Side-chain swaps in a minibinder against an RNA 2',3'-cyclic phosphodiesterase

The starting design was an 81-residue helical minibinder that lay with its first helix across the strands and loops of its target, an RNA 2',3'-cyclic phosphodiesterase from Pseudoalteromonas. All structures here were computed, and every outcome came from comparing predicted interfaces, so nothing was measured.

Target sequence: MKRLFFALEVSDLNKNAIAQWVEIAIPCLKAPVKTDNFHLTLSFLGSITPEVEQILISELINLKTEVINLVFNNIGYFKKPKVLYLKPEKTPQALYLLVQQFNKMVLDAGLSINYFNYQPHITIARKVTELPTVKFPLDLKIVFTHIVLYQSISSSSGVKYIKLKSWPL

Starting binder sequence: QEELTEDEVLEAKIQFYIFLQALLKDYKKDNGIPDDDDEDDDDEDKLLKEMLKNPKYRAIYDFVRSQYTEEERKVLEELLQ

Here is the predicted structure of the unmutated complex.
Amino acid sequence: MKRLFFALEVSDLNKNAIAQWVEIAIPCLKAPVKTDNFHLTLSFLGSITPEVEQILISELINLKTEVINLVFNNIGYFKKPKVLYLKPEKTPQALYLLVQQFNKMVLDAGLSINYFNYQPHITIARKVTELPTVKFPLDLKIVFTHIVLYQSISSSSGVKYIKLKSWPL
Amino acid sequence: QEELTEDEVLEAKIQFYIFLQALLKDYKKDNGIPDDDDEDDDDEDKLLKEMLKNPKYRAIYDFVRSQYTEEERKVLEELLQ
Repeated sequence: MKRLFFALEVSDLNKNAIAQWVEIAIPCLKAPVKTDNFHLTLSFLGSITPEVEQILISELINLKTEVINLVFNNIGYFKKPKVLYLKPEKTPQALYLLVQQFNKMVLDAGLSINYFNYQPHITIARKVTELPTVKFPLDLKIVFTHIVLYQSISSSSGVKYIKLKSWPL
Repeated sequence: QEELTEDEVLEAKIQFYIFLQALLKDYKKDNGIPDDDDEDDDDEDKLLKEMLKNPKYRAIYDFVRSQYTEEERKVLEELLQ
């Protein structure tokens, strides 16, 4: 079984831009997310068998997709998980439709993870006990061009996300 | 045998939290409880516990929770405390 999720890939250029902004705008974070780990989740799958993994991969070609443009101009805070994230200004219809297609594909494969309210975000820090003061404005325009299937694995330096397969939007 | 760190279950934890908030919002709506953004953490925890006594919401919670591993569920239960 593998711990899997589908996400929009953040390019290396944009990963570095996020990391640089976080370092300057919110210094003193106890547990910043590693630069390589930045992503925007589309569909969390959990622990998946090889059989279900192959079904999902085979169905992905049937999705209707288009390039996704987001402007990240604010931060958000998930209080109970103690997680800080980049929040997009607006969620385009194309992103909602993409997530709806993932939800249908996942349900048809026999998985039942209910997404009552999709909230697009890029997680930037853990172990955050209160909303921090932001010292510099955020204005990051990110163009997403690929869907990635990530595997979550343990490493000596924390979690690592392994790109198993990639699809253009 | 292998214990998961908080960092290793981060994605699961975020998604489960979003699910709980959405389920609680539906519970408030179905029971005529105002959705007050300034709600106290203790009041939210109380409502979550009451929600999970209702068979409809308990069934949804149990079904979604079953998609996580036993090790992930140990960490996710901290969100209910």

On helix 1, binder D7 formed a salt bridge with target R126, while binder I14, Y17 and I18 gathered around target F78. Binder E11, A12 and Q15 lay against target F44. On helix 2, binder D41 and D45 paired with target K79 and K80. Helix 3 reached the target loop from S112 to F116, and helix 4 met target K80 and P81. Every swap below was made in the binder, on the best design so far.

Step 1. Put simply, D7E with D45E made the binder stick to the target more tightly in the prediction. The longer E7 kept the salt bridge to target R126 and the contact with V159, and added contact with G158 and a hydrogen bond to the V159 backbone. On helix 2, E45 lost the salt bridge that D45 had made with target K80. The gain could not be assigned to either swap alone, and both were carried forward.

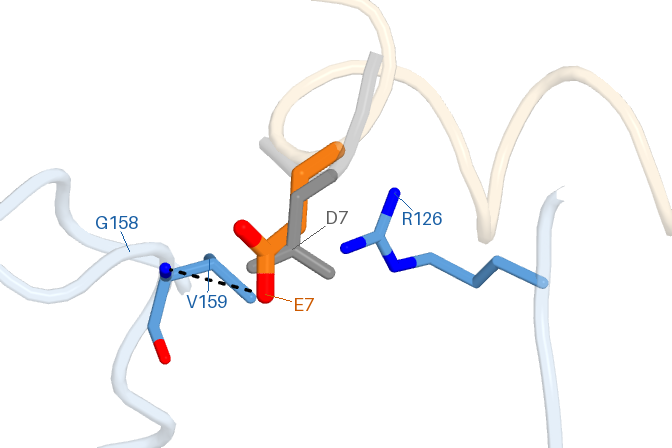
D7E beside target R126, G158 and V159, with the old side chain gray, the new one orange and target residues blue. The close-ups each come from a single predicted structure, whose polar contacts are dashed; the discussion ignores those that don't recur across predictions.

Step 2. The I14A and A22I variant was set against the best design so far, and its predicted binding was far inferior. Binder I14 had nestled among target F78, V83, H121 and T123, and A22 had touched target N117. The variant could not be placed on the target with confidence. Alanine may have left a largely hydrophobic pocket unfilled, or isoleucine may have crowded position 22. The pair was dropped.

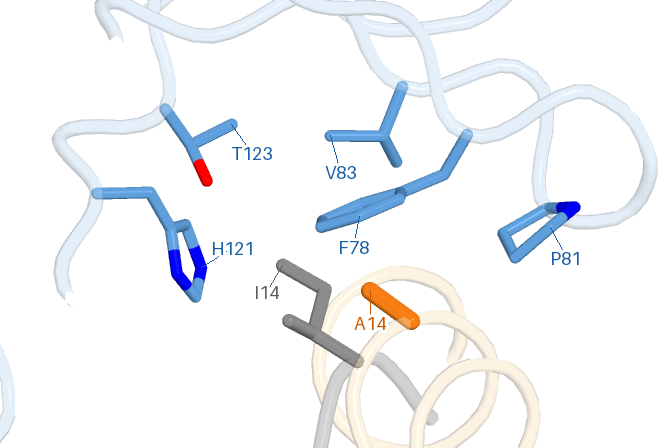
I14A with target F78, P81, V83, H121 and T123.

Step 3. E44F in the binder left predicted binding about as it was. This helix 2 glutamate had formed a salt bridge with target K80, and the phenylalanine rested against that lysine instead. Lysine offers both a charged tip and a hydrocarbon stem, so one kind of contact may have replaced the other. E44 stayed.

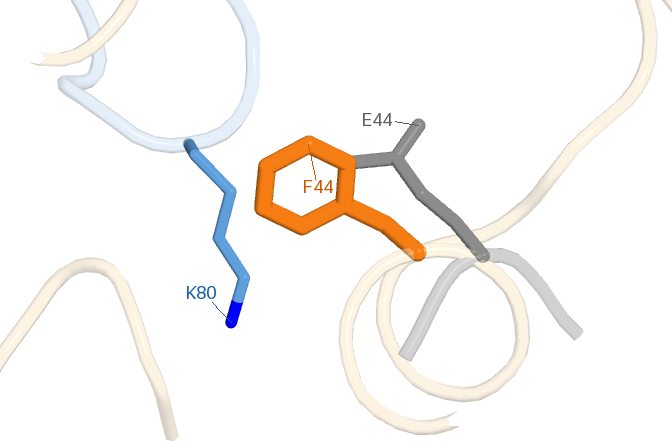
Binder swap E44F next to target K80.

Step 4. E7K with V64P was a loss for predicted binding. K7 still touched target R126, G158 and V159, but the salt bridge and backbone hydrogen bond were gone, and its positive charge sat close to the arginine. Binder V64 had only grazed target S112 and I113, whereas P64 met N114. Charge repulsion was a plausible cause, as was a proline disturbing helix 3. Neither swap was kept.

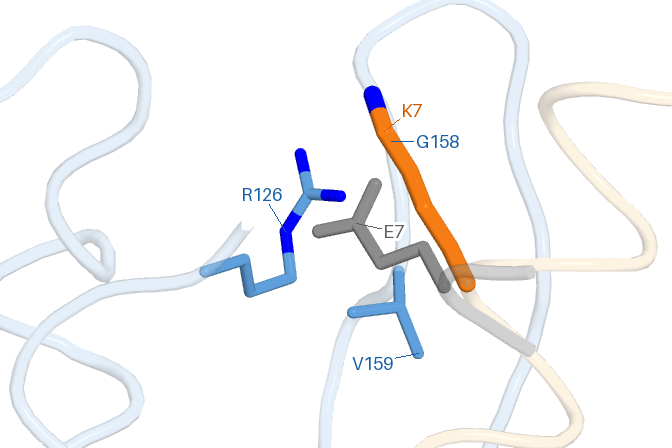
E7K with target R126, G158 and V159.

Step 5. With F19L, the binder was predicted to hold the target much as before. On helix 1, F19 had been only in glancing contact with target F116, and leucine settled against it more fully. Elsewhere, binder E6 gained a salt bridge to target R126. These additions brought no clear benefit, and F19 was retained.

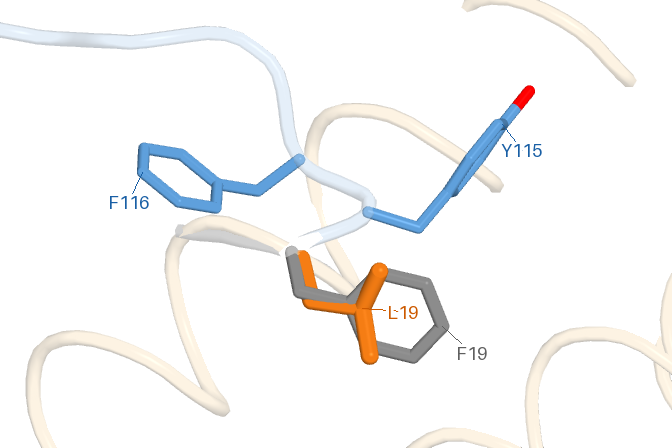
F19L near target Y115 and F116.

Step 6. When L10F and L79E were compared with the best design so far, modelled binding was inferior. Binder L10 had leaned on target R126, and the larger F10 also reached V83 and T123. On helix 4, L79 had lain against target K80 and P81 and made a backbone hydrogen bond to K80, but E79 scarcely reached the lysine. Binder Q81 lost its backbone bond to K80 too. The loosened C-terminal end may have outweighed the ring's new contacts, and both swaps were discarded.

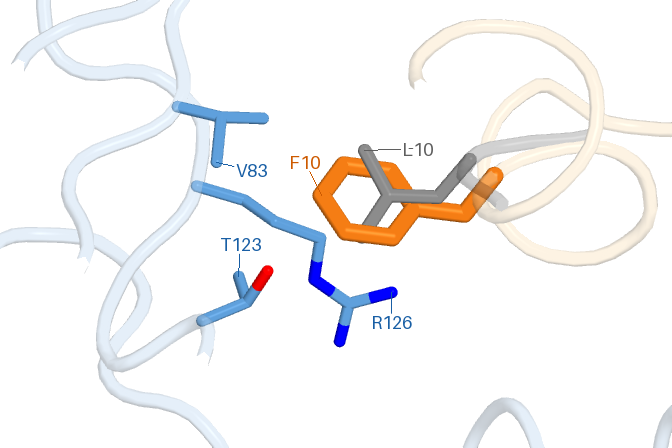
L10F with target V83, T123 and R126.

Step 7. I14Q and F19W together greatly weakened predicted binding. Q14 made hydrogen bonds to target H121, T123 and R126 but lost the isoleucine's contact with F78. W19 lay against target N114 and F116, and binder E11 lost its hydrogen bond to target H39. A buried amide must give up its bonds to water, which new hydrogen bonds may not repay. With step 2, this suggested that position 14 needed hydrophobic bulk, though neither step changed it alone. The pair was rejected.

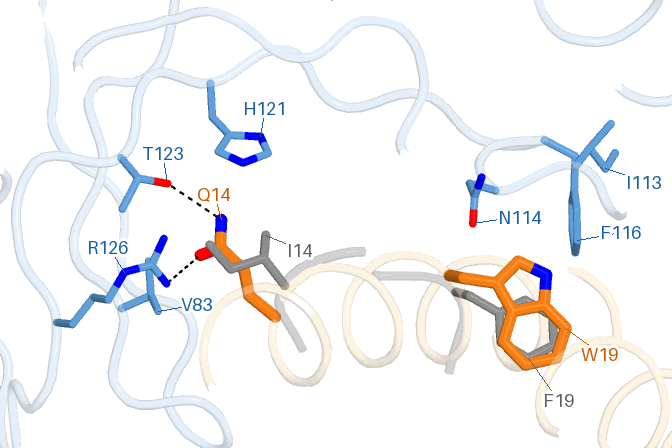
I14Q and F19W with target V83, I113, N114, F116, H121, T123 and R126.

Step 8. E8Q with K13Y was a loss for computed binding. On helix 1, Q8 still touched target S154 but gave up the glutamate's hydrogen bond to it, gaining a backbone bond to target R3. Y13 rested on target P81, which K13 had only brushed. The lost charge or hydrogen bond at position 8 may have mattered, but the tyrosine could equally have been responsible. Neither was adopted.

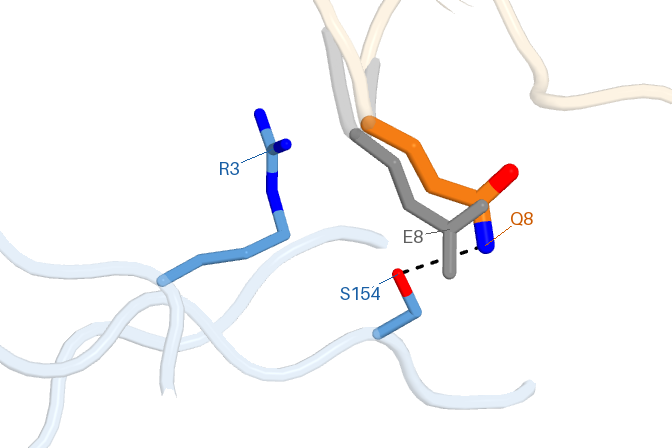
E8Q beside target R3 and S154.

Step 9. I60Y, simply put, left the binder's predicted grip about the same. Neither side chain at this helix 3 position held a lasting contact with the target, so the larger ring apparently had nothing to engage. Binder V64 picked up contact with target N114, to no clear effect. I60 remained.

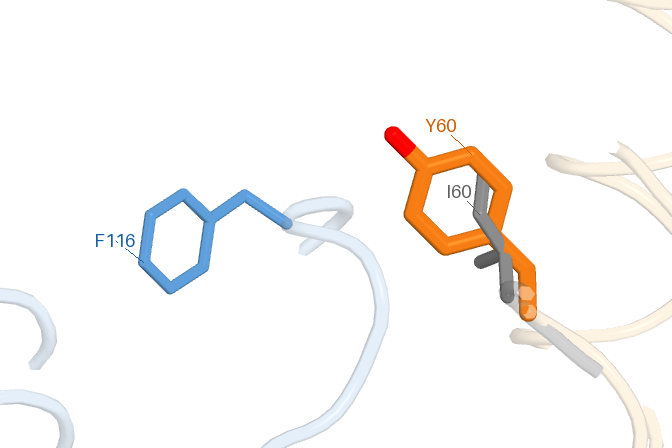
I60Y with target F116.

Step 10. The E7D and Q15N variant was indistinguishable from the best design so far in predicted binding. D7 kept the salt bridge to target R126 but lost G158 and the V159 backbone bond. The shorter N15 stayed on target F44 and lost the glutamine's hydrogen bond and contact with Y115. Binder E6 gained a salt bridge to target R126, which may have compensated. Still, the result cast doubt on E7's extra reach as the explanation for step 1. The swaps were not kept.

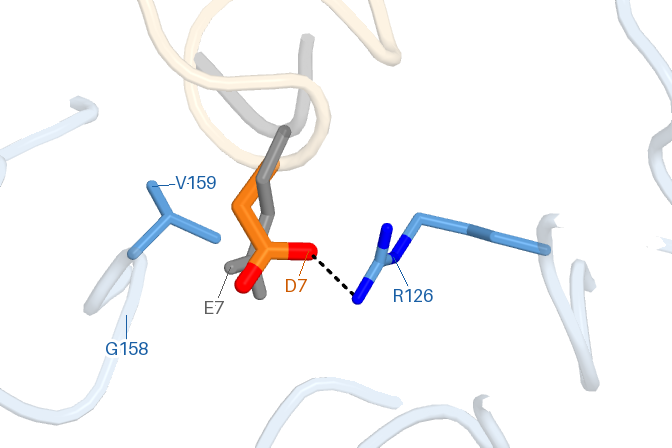
E7D with target R126, G158 and V159.

Step 11. E7Q and I60S in the binder left modelled binding essentially as it was. Q7 preserved the contacts with target R126, G158 and V159, including the backbone hydrogen bond, but could form no salt bridge. S60, like I60, had no steady partner on the target. Position 7 thus seemed to tolerate a neutral side chain as well as an acidic one. Both swaps were set aside.

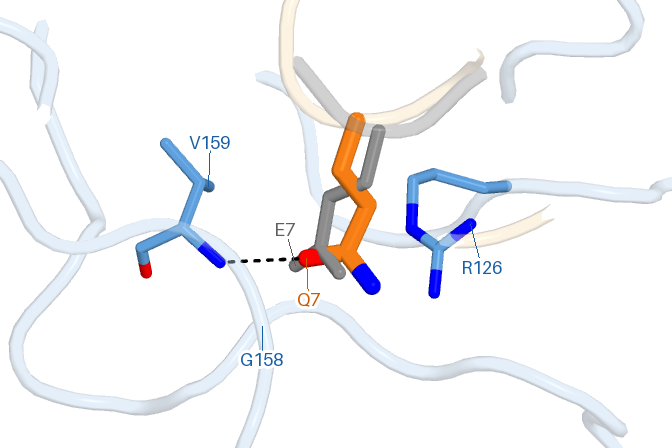
E7Q against target R126, G158 and V159.

Step 12. L79Q was binding-neutral in the prediction. Glutamine stayed against target K80 while giving up the leucine's contact with P81 and its backbone hydrogen bond. Those interactions therefore appeared dispensable, and losing them was unlikely to explain step 6 by itself. L79 was left in place.

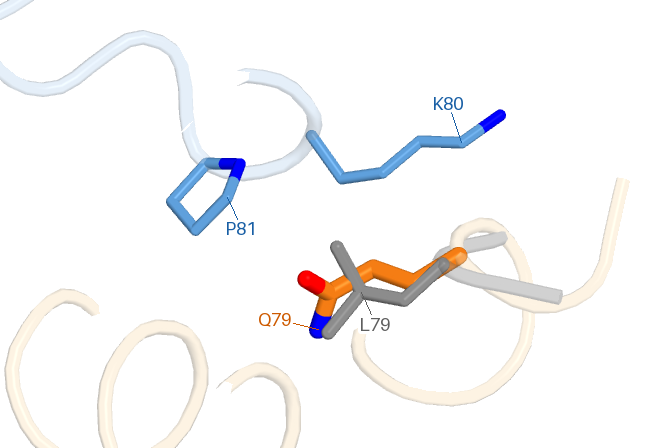
Binder swap L79Q beside target K80 and P81.

Step 13. With I60P, the binder was expected to stick to the target just as before. Again, position 60 made no stable target contact before or after the swap. Even proline, which often strains a helix, was tolerated there, but it was not carried forward.

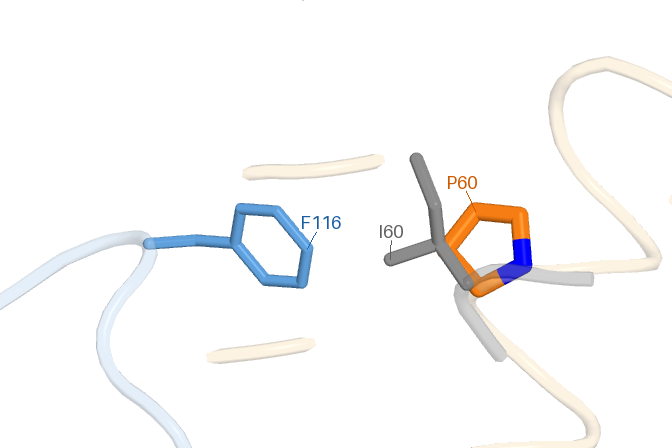
I60P with target F116.

Step 14. Set against the best design so far, the L10D and Q81W variant showed inferior predicted binding. D10 touched target R126, as leucine had, without forming a salt bridge. At the binder's C-terminus, W81 lost the glutamine's backbone bond to target K80 and found no replacement, and binder E7 slipped away from target G158. Either the lost hydrophobic surface at position 10 or the released tail could have accounted for this. The pair was dropped.

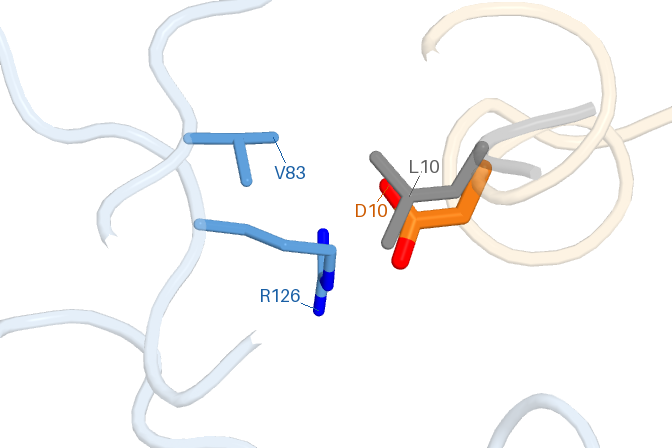
L10D with target V83 and R126.

Step 15. E72Q in the binder strengthened predicted binding. On helix 4, E72 had only skimmed target R3, and Q72 made no steady target contact, but the pose shifted. Binder E7 left target R126, G158 and V159, and the binder's N-terminal loop engaged target R3: E2 through a salt bridge, E3 through a backbone hydrogen bond and T5 through close contact. Removing the charge may have favored this arrangement, although the contacts did not show how. E72Q was carried forward.

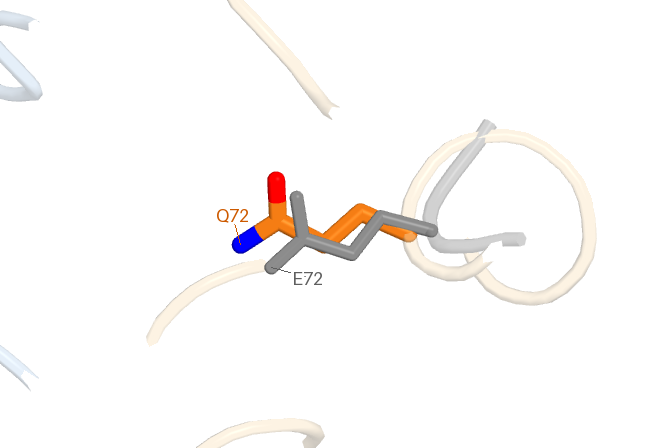
E72Q, with the old binder laid onto the new pose and no target residue close enough to be drawn.

Step 16. E44F with L76I was neutral for predicted binding. Binder E44 now lay only loosely by target K80, and phenylalanine made fuller contact. Position 76, on helix 4, had no regular target partner with either side chain. Binder Y17 lost its contact and hydrogen bond with target K79, perhaps offsetting any gain. Neither swap was retained.

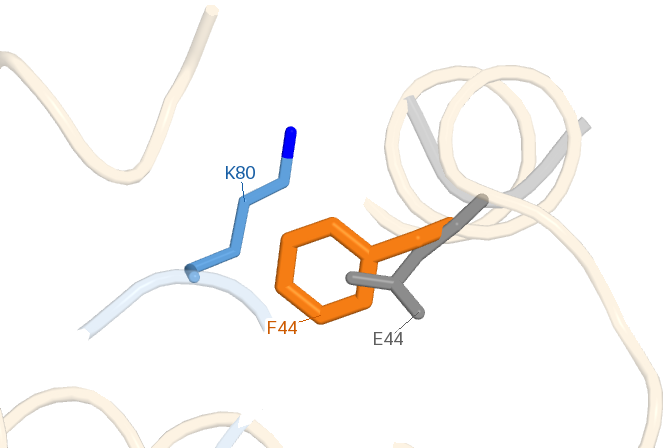
Binder swap E44F with target K80.

Step 17. T5Y with K13F made the binder stick less tightly in the prediction. Binder T5 had rested on target R3, whereas Y5 made a backbone hydrogen bond to target R126, and binder E2 and E3 lost their links to R3. F13 added target K80 to the lysine's contact with P81. Disruption around R3 was a likely cause, although an aromatic residue at position 13 had also accompanied the loss in step 8. Both were discarded.

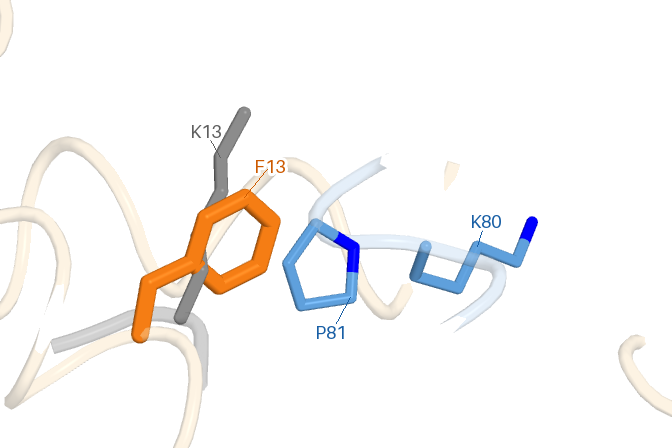
K13F beside target K80 and P81.

Step 18. The V75A and L79F variant was compared with the best design so far, and its computed binding was inferior. Position 75, on helix 4, stayed clear of the target, and F79 added target P81 to the leucine's contact with K80. However, binder E2, E3 and E8 lost their salt bridges or backbone bond to target R3, with E7 pairing with it instead. The swaps may have altered how the helices sat together and so disturbed the N-terminal end. They were not kept.

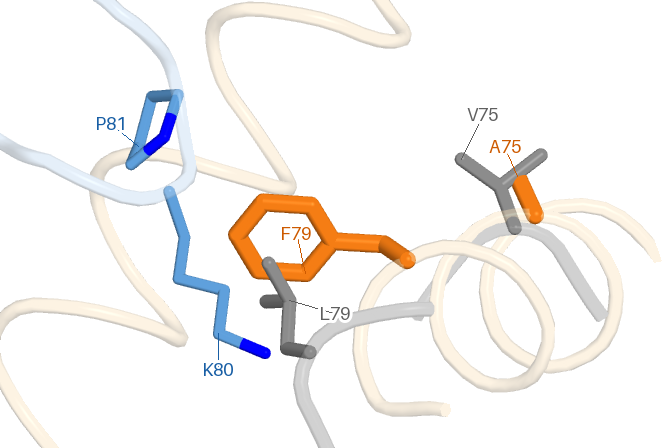
L79F and V75A with target K80 and P81, the old binder laid onto the new pose.

The best design overall was the one from step 15, carrying D7E, D45E and E72Q. Its predicted binding was far better than that of the start, and its interface was modelled with confidence.

Final binder sequence: QEELTEEEVLEAKIQFYIFLQALLKDYKKDNGIPDDDDEDDDDEEKLLKEMLKNPKYRAIYDFVRSQYTEEQRKVLEELLQ

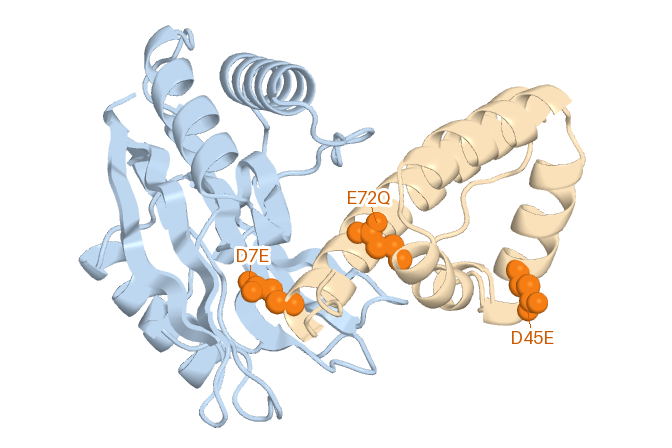
The final complex, with the target pale blue, the binder pale orange and the side chains that differ from the start as orange spheres.

The predictions favored an interface carried by helix 1. At its center were a hydrophobic I14 against target F78, P81 and V83, an aromatic Y17 along target F78 to P81, and I18 beside target F78. A leucine at position 10 met target V83 and R126. Toward the N-terminus, the final pose favored acidic E2 and E8 around target R3, with a small T5 alongside. Binder E7 hydrogen-bonded to target S152 and Y161, and E11 to target Y115. At the edges, binder D41 paired with target K79, and F63, V64 and Q67 covered target F116. Neutral glutamine was preferred to glutamate at position 72, while binder positions 44 and 60 tolerated the changes tried.

The predictions argued most strongly against a small or polar residue at position 14. They also cautioned against lysine at 7, proline at 64, phenylalanine or aspartate at 10, aromatic rings at 13 and changes that disturbed the hold on target R3. All these warnings came from paired swaps, so the blame on any one residue remained an inference.